A tryptophan on a helix, with phenylalanines and a tyrosine nearby, gave this site its aromatic character. The target was a eukaryotic cytochrome b5 heme-binding domain-containing protein, and the binder was a nanobody. All structures and effects on binding were computed rather than measured, and may be mistaken.

Target sequence: MSDKFQPKTAVQLDPPRDDPITIEELSKYDGEQSDKMYIAIKGTIFDVSHNIKAYGIGKGYHVLVGRDASRALGKSSLKPEDTDLAVSWDYSVLDERQLKVLDDWFTFFSNRYNIVGKVSNIPSTSSAAKN

Starting nanobody, numbered sequentially rather than by an antibody scheme: QVQLQESGGGLVQAGGSLRLSCAASGRTSSDYSMGWFRKAPGKEREFVAAIDALGGETYYADSVKGRFAFSRDNAKNTVYLQMNSLKPEDTAVYYCVAMIFFSPDDNGDGYAHYWGQGTQVTVSS

This is the structural model for those sequences.
């Protein structure tokens, strides 16, 4: 039991699911093509649909929706080179400090959002940081 | 490990000014959203000011807008709160906070994850 990044108000979470979801299918969960919004971190897919204020269309963090956002979150960057669908999953570029930031995001999401699947088709050219 | 140390608190007369500083460990001031919260006796903690790490925008509680100025010096890994035109209502313990995520729509509650020990600000009339 970790107190780190615990929400002030307790959140009821479903048991985690590990359904395989491709990068292409994940991109459809963007609050437009679907009424669901998903973000993946280190290949784990979180349902962020209820947090429209942060992730809804037109909001600052919407650029992370529909993709594995590991690079952007670890680098603390919303620049296109860190959020583009083709590269956003690839966190092999992160140094040890940035990996700790990414782990903090993972913990934050894990305490607030249901885990609904795993990304099934991370490109083989990625570093060993992914499994 | 994120560590935060506030300084600059003290006793000041109404209308006066104070500058709070918060020294953060490592590269915390650029890796995380940074903010200030305050707690007065008998009241819930209250959001004061914050800067979003990813977007870089600065936010203020309505009660301090126009009087307080948040700034960040990433080279020194330090954030500051310049407090002008102080009122007795500003009397509180002020906490430096590092947050993985900040949204003003949620008043910052539940997003503040690393807290300093706090510095007392007392404004006398």
């Amino acid at each position: 039991m970790s107190d780190k990044f615990q929400p002030k108000t307790a959140v009821q979470l479903d048991p985690p699911r590990d359904d395989p979801i491709t990068i292409e299918e994940l991109s459809k969960y963007d609050g437009e093509q679907s009424d669901k919004m998903y973000i993946a971190i280190k290949g784990t897919i979180f349902d962020v649909s209820h947090n429209i204020k942060a992730y809804g269309i037109g909001k600052g963090y919407h650029v992370l929706v529909g993709r594995d956002a590991s690079r952007a979150l670890g680098k603390s960057s919303l620049k296109p080179e860190d959020t583009d669908l083709a590269v956003s999953w690839d966190y092999s570029v992160l140094d040890e400090r940035q990996l700790k930031v990414l782990d903090d995001w993972f913990t934050f999401f894990s305490n607030r959002y249901n885990i609904v699947g795993k990304v099934s088709n991370i490109p083989s050219t990625s570093s060993a940081a992914k499994n | 490990q994120v560590q935060l140390q506030e300084s600059g608190g003290g006793l000041v007369q109404a209308g006066g000014s104070l500058r709070l500083s918060c020294a953060a460990s490592g590269r915390t001031s650029s890796d995380y959203s940074m903010g200030w919260f305050r707690k007065a006796p008998g009241k819930e903690r209250e959001f004061v000011a914050a800067i979003d790490a990813l977007g870089g925008e600065t936010y203020y509680a309505d009660s301090v807008k126009g009087r307080f100025a948040f700034s960040r010096d990433n080279a020194k890994n330090t954030v500051y709160l310049q407090m002008n035109s102080l009122k007795p209502e500003d009397t509180a313990v002020y906490y430096c906070v590092a947050m993985i995520f900040f949204s003003p729509d949620d008043n910052g509650d539940g997003y503040a994850h690393y807290w300093g020990q706090g510095t007392q600000v007392t404004v006398s009339s």

At the start, Ile100 and Phe101 in the binder's CDR3 loop lay against target Trp105 and Phe108. In CDR2, Asp52 and Leu54 met target Tyr61, while Asp31 in CDR1 paired with target Arg97. A script made each step's edits on the best design so far, which was also the basis for comparison.

The first step, R27E/D52E/D105T, was predicted to diminish binding greatly. Binder Arg27 had sat near the like-charged target Arg97, Asp52 had hydrogen-bonded to target Tyr61, and Asp105 had touched target Lys53. The variant could not be placed reliably, so any benefit from relieving the repulsion stayed hidden.

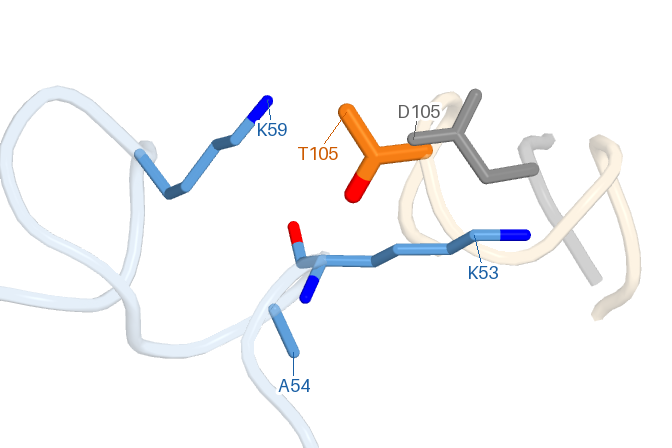
D105T overlaid on the earlier pose near target Lys53, with the old side chain gray, the new one orange and target residues blue. Throughout, dashed lines are the polar contacts of just the one model drawn; the text follows the consensus of the predictions, so the two can differ.

R27Q/D31W/D109Y was far inferior by the score, and its placement was uncertain. It removed the aspartates that formed salt bridges with target Arg97 and Lys8, and bulky aromatics were plausibly poor substitutes for those charges.

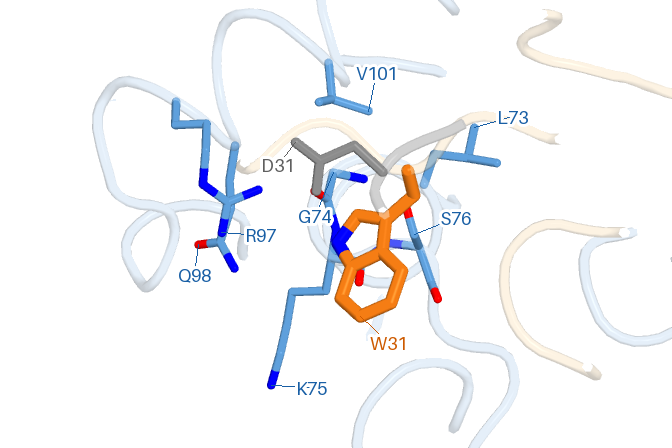
D31W overlaid on the earlier pose near target Ser76, Arg97 and Val101.

L54V/D109E/Y114Q was expected to hurt. The shorter Val54 still reached target Tyr61 and Leu78 but lost Ser76 and Trp105. Binder Glu109 kept the salt bridge to target Lys8, and position 114 had hardly been involved, making lost packing the likeliest cause.

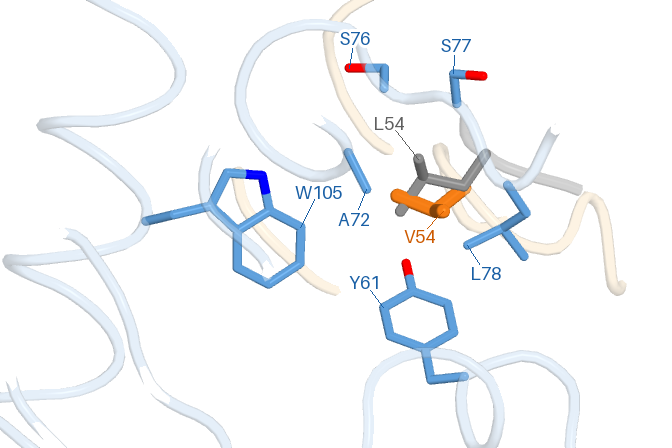
L54V beside target Tyr61, Ser76, Leu78 and Trp105.

With D31I/I100L, predicted binding fell sharply and no dependable pose emerged. Isoleucine at 31 could not pair with target Arg97, while leucine at 100 reshaped the side chain facing target Trp105 and Phe108. Either could have contributed.

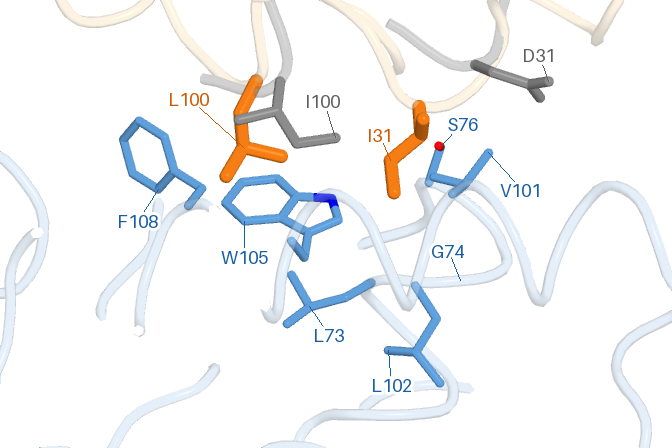
D31I/I100L overlaid on the earlier pose near target Ser76, Val101, Trp105 and Phe108.

I100L/F101S/S103Y was predicted to boost binding and became the best design so far. Leu100 preserved isoleucine's contacts with target Phe5, Asp104, Trp105 and Phe108, casting suspicion on D31I in the previous step. The small Ser101 retained only target Trp105, but the new Tyr103 took over target Ala54 and Tyr61. The loop had in effect relocated a ring, though no edit could be credited alone.

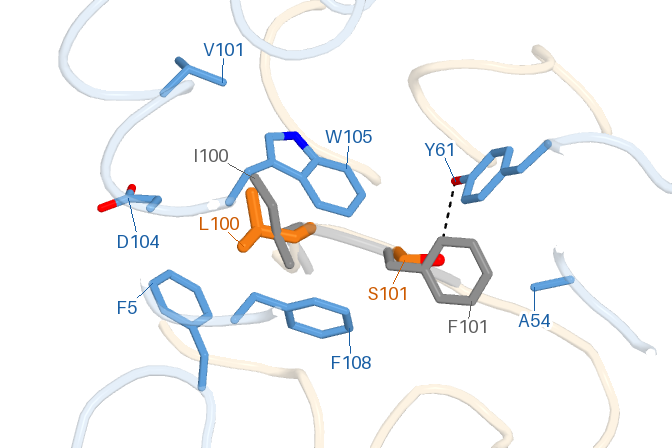
I100L/F101S among target Phe5, Tyr61, Trp105 and Phe108.

L100N was expected to hurt badly, and the complex could no longer be modelled with confidence. Asparagine is close to leucine in size, but its amide needs hydrogen-bond partners. In this pose, the target's aromatic patch apparently required a nonpolar neighbor.

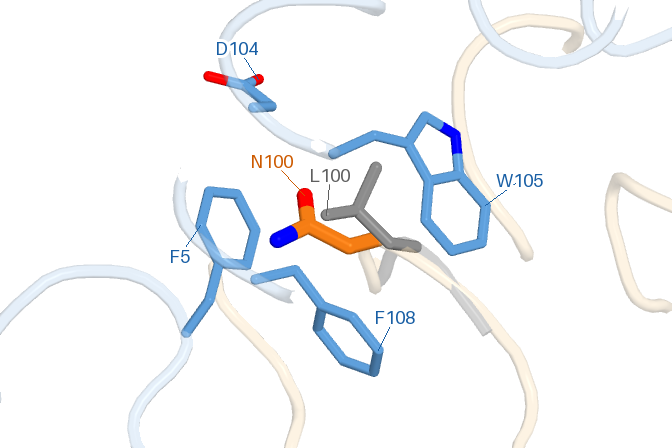
L100N overlaid on the earlier pose by target Phe5, Asp104, Trp105 and Phe108.

Y103H proved inferior by the score. Histidine stayed against target Ala54 but lost Tyr61, suggesting that the smaller, more polar ring covered this surface less well.

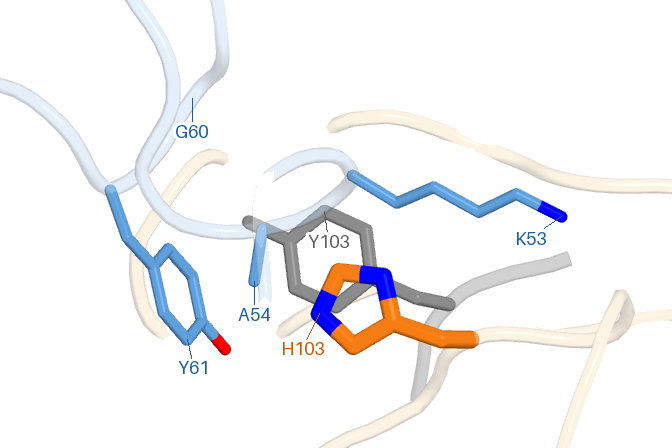
Y103H near target Ala54, Gly60 and Tyr61.

D52L/Y103L/Y111H brought a large drop in predicted binding. Leu103 kept target Ala54 and Tyr61, His111 made backbone hydrogen bonds with target Phe5 and Gln6, and binder Ser101 gained target Phe108. Leu52, however, lost the hydrogen bond to target Tyr61 and only grazed it, a loss that may have outweighed the gains.

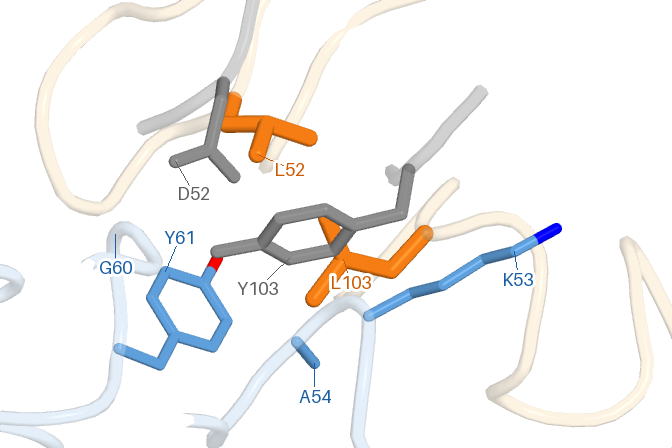
D52L/Y103L near target Ala54 and Tyr61.

D105N was predicted to diminish binding. Asparagine rested on target Lys53 just as aspartate had, so the contacts offered no explanation, although losing a negative charge near lysine could have mattered.

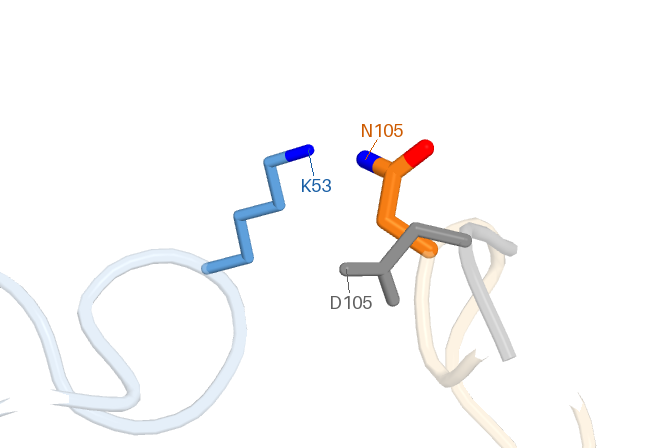
D105N beside target Lys53.

By the score, D52E/D106N was inferior. Glu52 still hydrogen-bonded to target Tyr61 but no longer packed against it, perhaps because the longer side chain fitted less snugly. Binder position 106 had no lasting contact in either form.

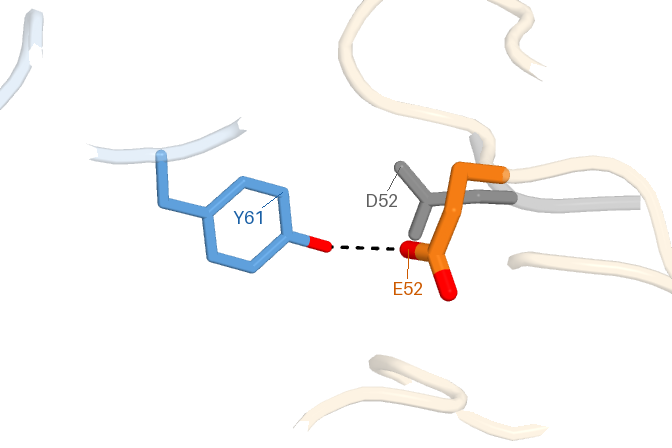
D52E beside target Tyr61.

D106R was expected to hurt. Arginine reached target His50, where aspartate had had no regular partner, but the charge reversal may have been unwelcome on a surface bearing several lysines.

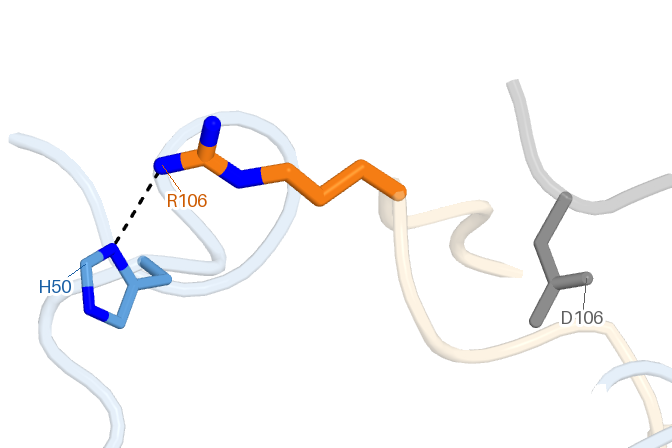
D106R near target His50, with the old binder overlaid on the new pose.

G110Q was superior by the score and was carried forward. Glycine had brushed target Arg112, and glutamine made no persistent contact. Elsewhere, binder Ser101 gained target Phe108, Phe102 formed a backbone hydrogen bond to target Tyr61, and Asp105 settled against target Arg112, while Leu54 lost target Ser77 and Trp105. Replacing a flexible glycine probably acted through the shape of the loop.

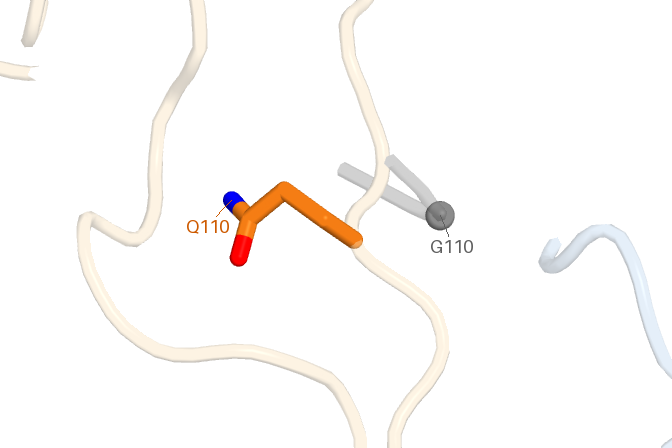
G110Q with the old binder overlaid on the new pose and no target residue close enough to draw.

D105N, tried on this new background, was predicted to weaken binding. Aspartate had by now formed a salt bridge with target Arg112, whereas neutral asparagine merely skimmed target Asn51. The binder's hydrogen bonds from Phe102, Asn107 and Tyr111 also disappeared, suggesting that the charge helped hold the loop in place.

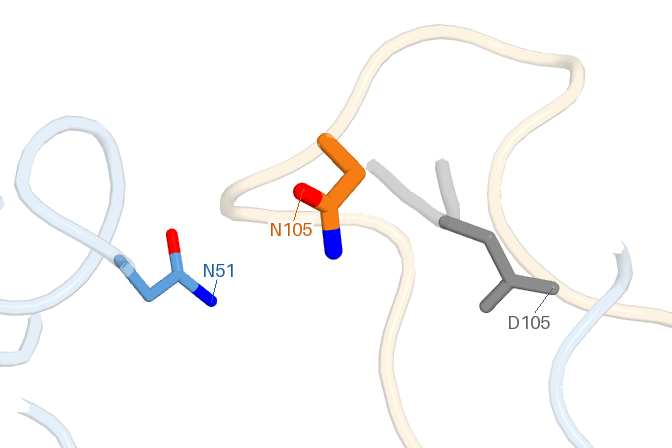
D105N near target Asn51, with the old binder overlaid on the new pose.

S30I/L100F/F102T was expected to do substantial harm. Position 30 stayed marginal and Phe100 kept leucine's partners, but Thr102 lost the backbone hydrogen bond to target Tyr61. Binder Ser101 left target Trp105 and Phe108 for Tyr61, possibly displaced by the larger ring next door.

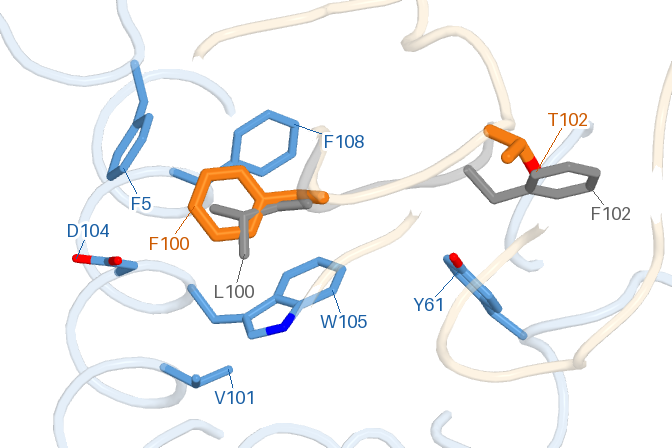
L100F/F102T among target Phe5, Tyr61, Trp105 and Phe108.

A53P/Y103R/Y111F scored as far inferior and yielded no trustworthy pose. Binder Tyr103 and Tyr111 had hydrogen-bonded to the backbone of target Gly60 and Phe5, respectively. The edits swapped the first ring for a charge, stripped the second of its hydroxyl and put a rigid proline in CDR2, so the cause could not be isolated.

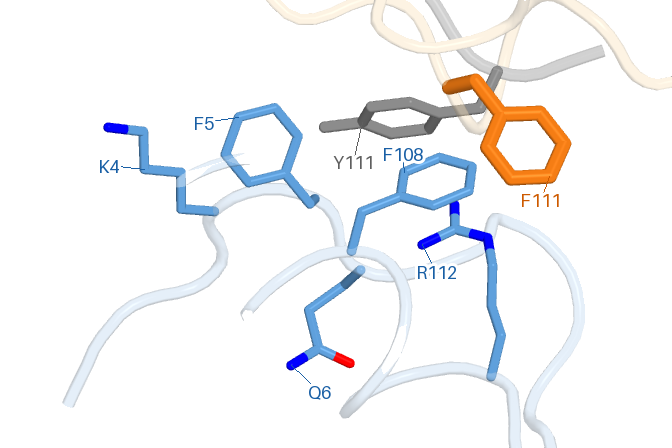
Y111F overlaid on the earlier pose near target Phe5, Phe108 and Arg112.

L100V/H113D was expected to help and became the best design so far. Where histidine had packed on target Lys4 and Phe5, Asp113 formed a salt bridge with Lys4. The pose shifted: Val100 left the aromatic patch and only brushed target Val101, while binder Tyr103 moved onto target Phe5 and Asp104. Binder Asp31 lost its hold on target Ser76, Arg97 and Val101. The gain may have come from the new charge pair, the rearrangement or both.

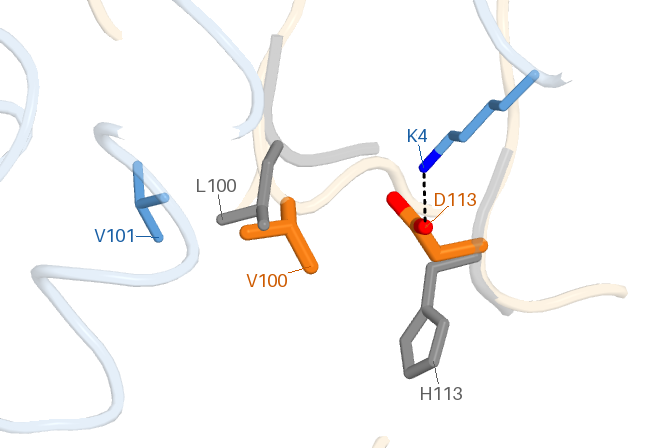
L100V/H113D near target Lys4 and Val101, with the old binder overlaid on the new pose.

V100L/D109P was predicted to diminish binding severely. The pose moved again, leaving Leu100 without a steady partner and Pro109 on target Phe5, Asp104, Trp105 and Phe108. Gone were Asp109's hydrogen bond to the backbone of target Lys8 and its salt bridge with Arg112. Covering the aromatic patch apparently could not make up for such losses.

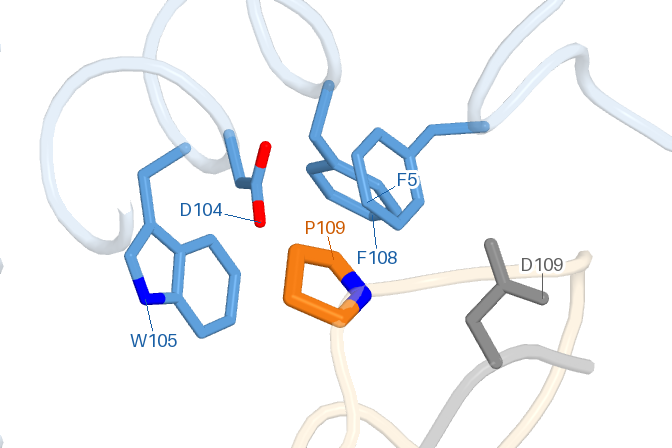
D109P by target Phe5, Asp104, Trp105 and Phe108, with the old binder overlaid on the new pose.

Q110D came out far inferior by the score. Neither side chain held a steady contact, yet binder Asp106 lost target Asn51, Asp109 lost its hydrogen bond to target Lys8, and Tyr111 lost target Phe108. Another negative charge in an already acidic loop may have distorted it.

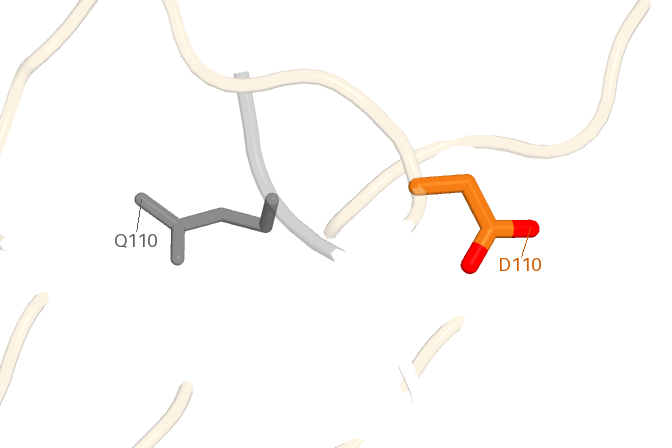
Q110D with the old binder overlaid on the new pose and no target residue close enough to draw.

The best design overall carried I100V/F101S/S103Y/G110Q/H113D. It was far superior to the start by the score, with a confidently modelled interface.

Final sequence: QVQLQESGGGLVQAGGSLRLSCAASGRTSSDYSMGWFRKAPGKEREFVAAIDALGGETYYADSVKGRFAFSRDNAKNTVYLQMNSLKPEDTAVYYCVAMVSFYPDDNGDQYADYWGQGTQVTVSS

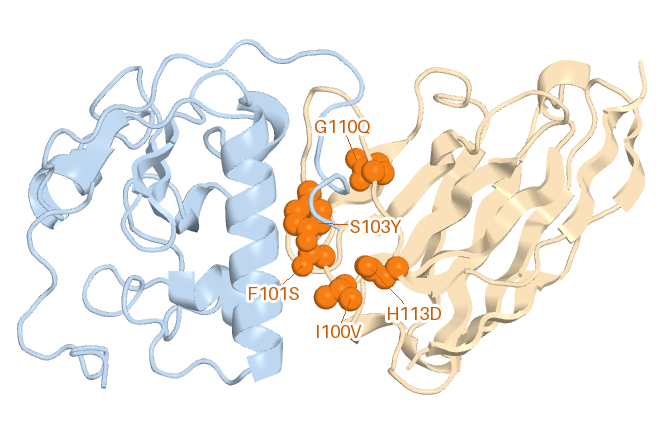
The final complex, with the target pale blue, the binder pale orange and side chains that differ from the start as orange spheres.

The predictions favored nonpolar cover for target Phe5, Trp105 and Phe108, supplied in the end by binder Tyr103, with Ser101 hydrogen-bonding to Trp105 and Pro104 lying against target Ala54, Tyr61 and Trp105. In CDR2, they favored a short hydrogen-bonding aspartate at 52 beside target Tyr61, and a leucine at 54 reaching target Ser76 and Leu78.

Around this core, the models favored acids facing the target's basic residues: binder Asp105 and Asp109 at Arg112, Asp113 at Lys4 and Glu57 at Lys59. Binder Tyr111 added a ring against target Phe5 and Phe108 and a hydrogen bond to Arg112. Position 110 did best with neutral glutamine, despite having no steady partner. The predictions argued against neutralizing binder Asp105, placing arginine at 106 or aspartate at 110, and putting a polar amide at 100 while it faced the aromatic patch.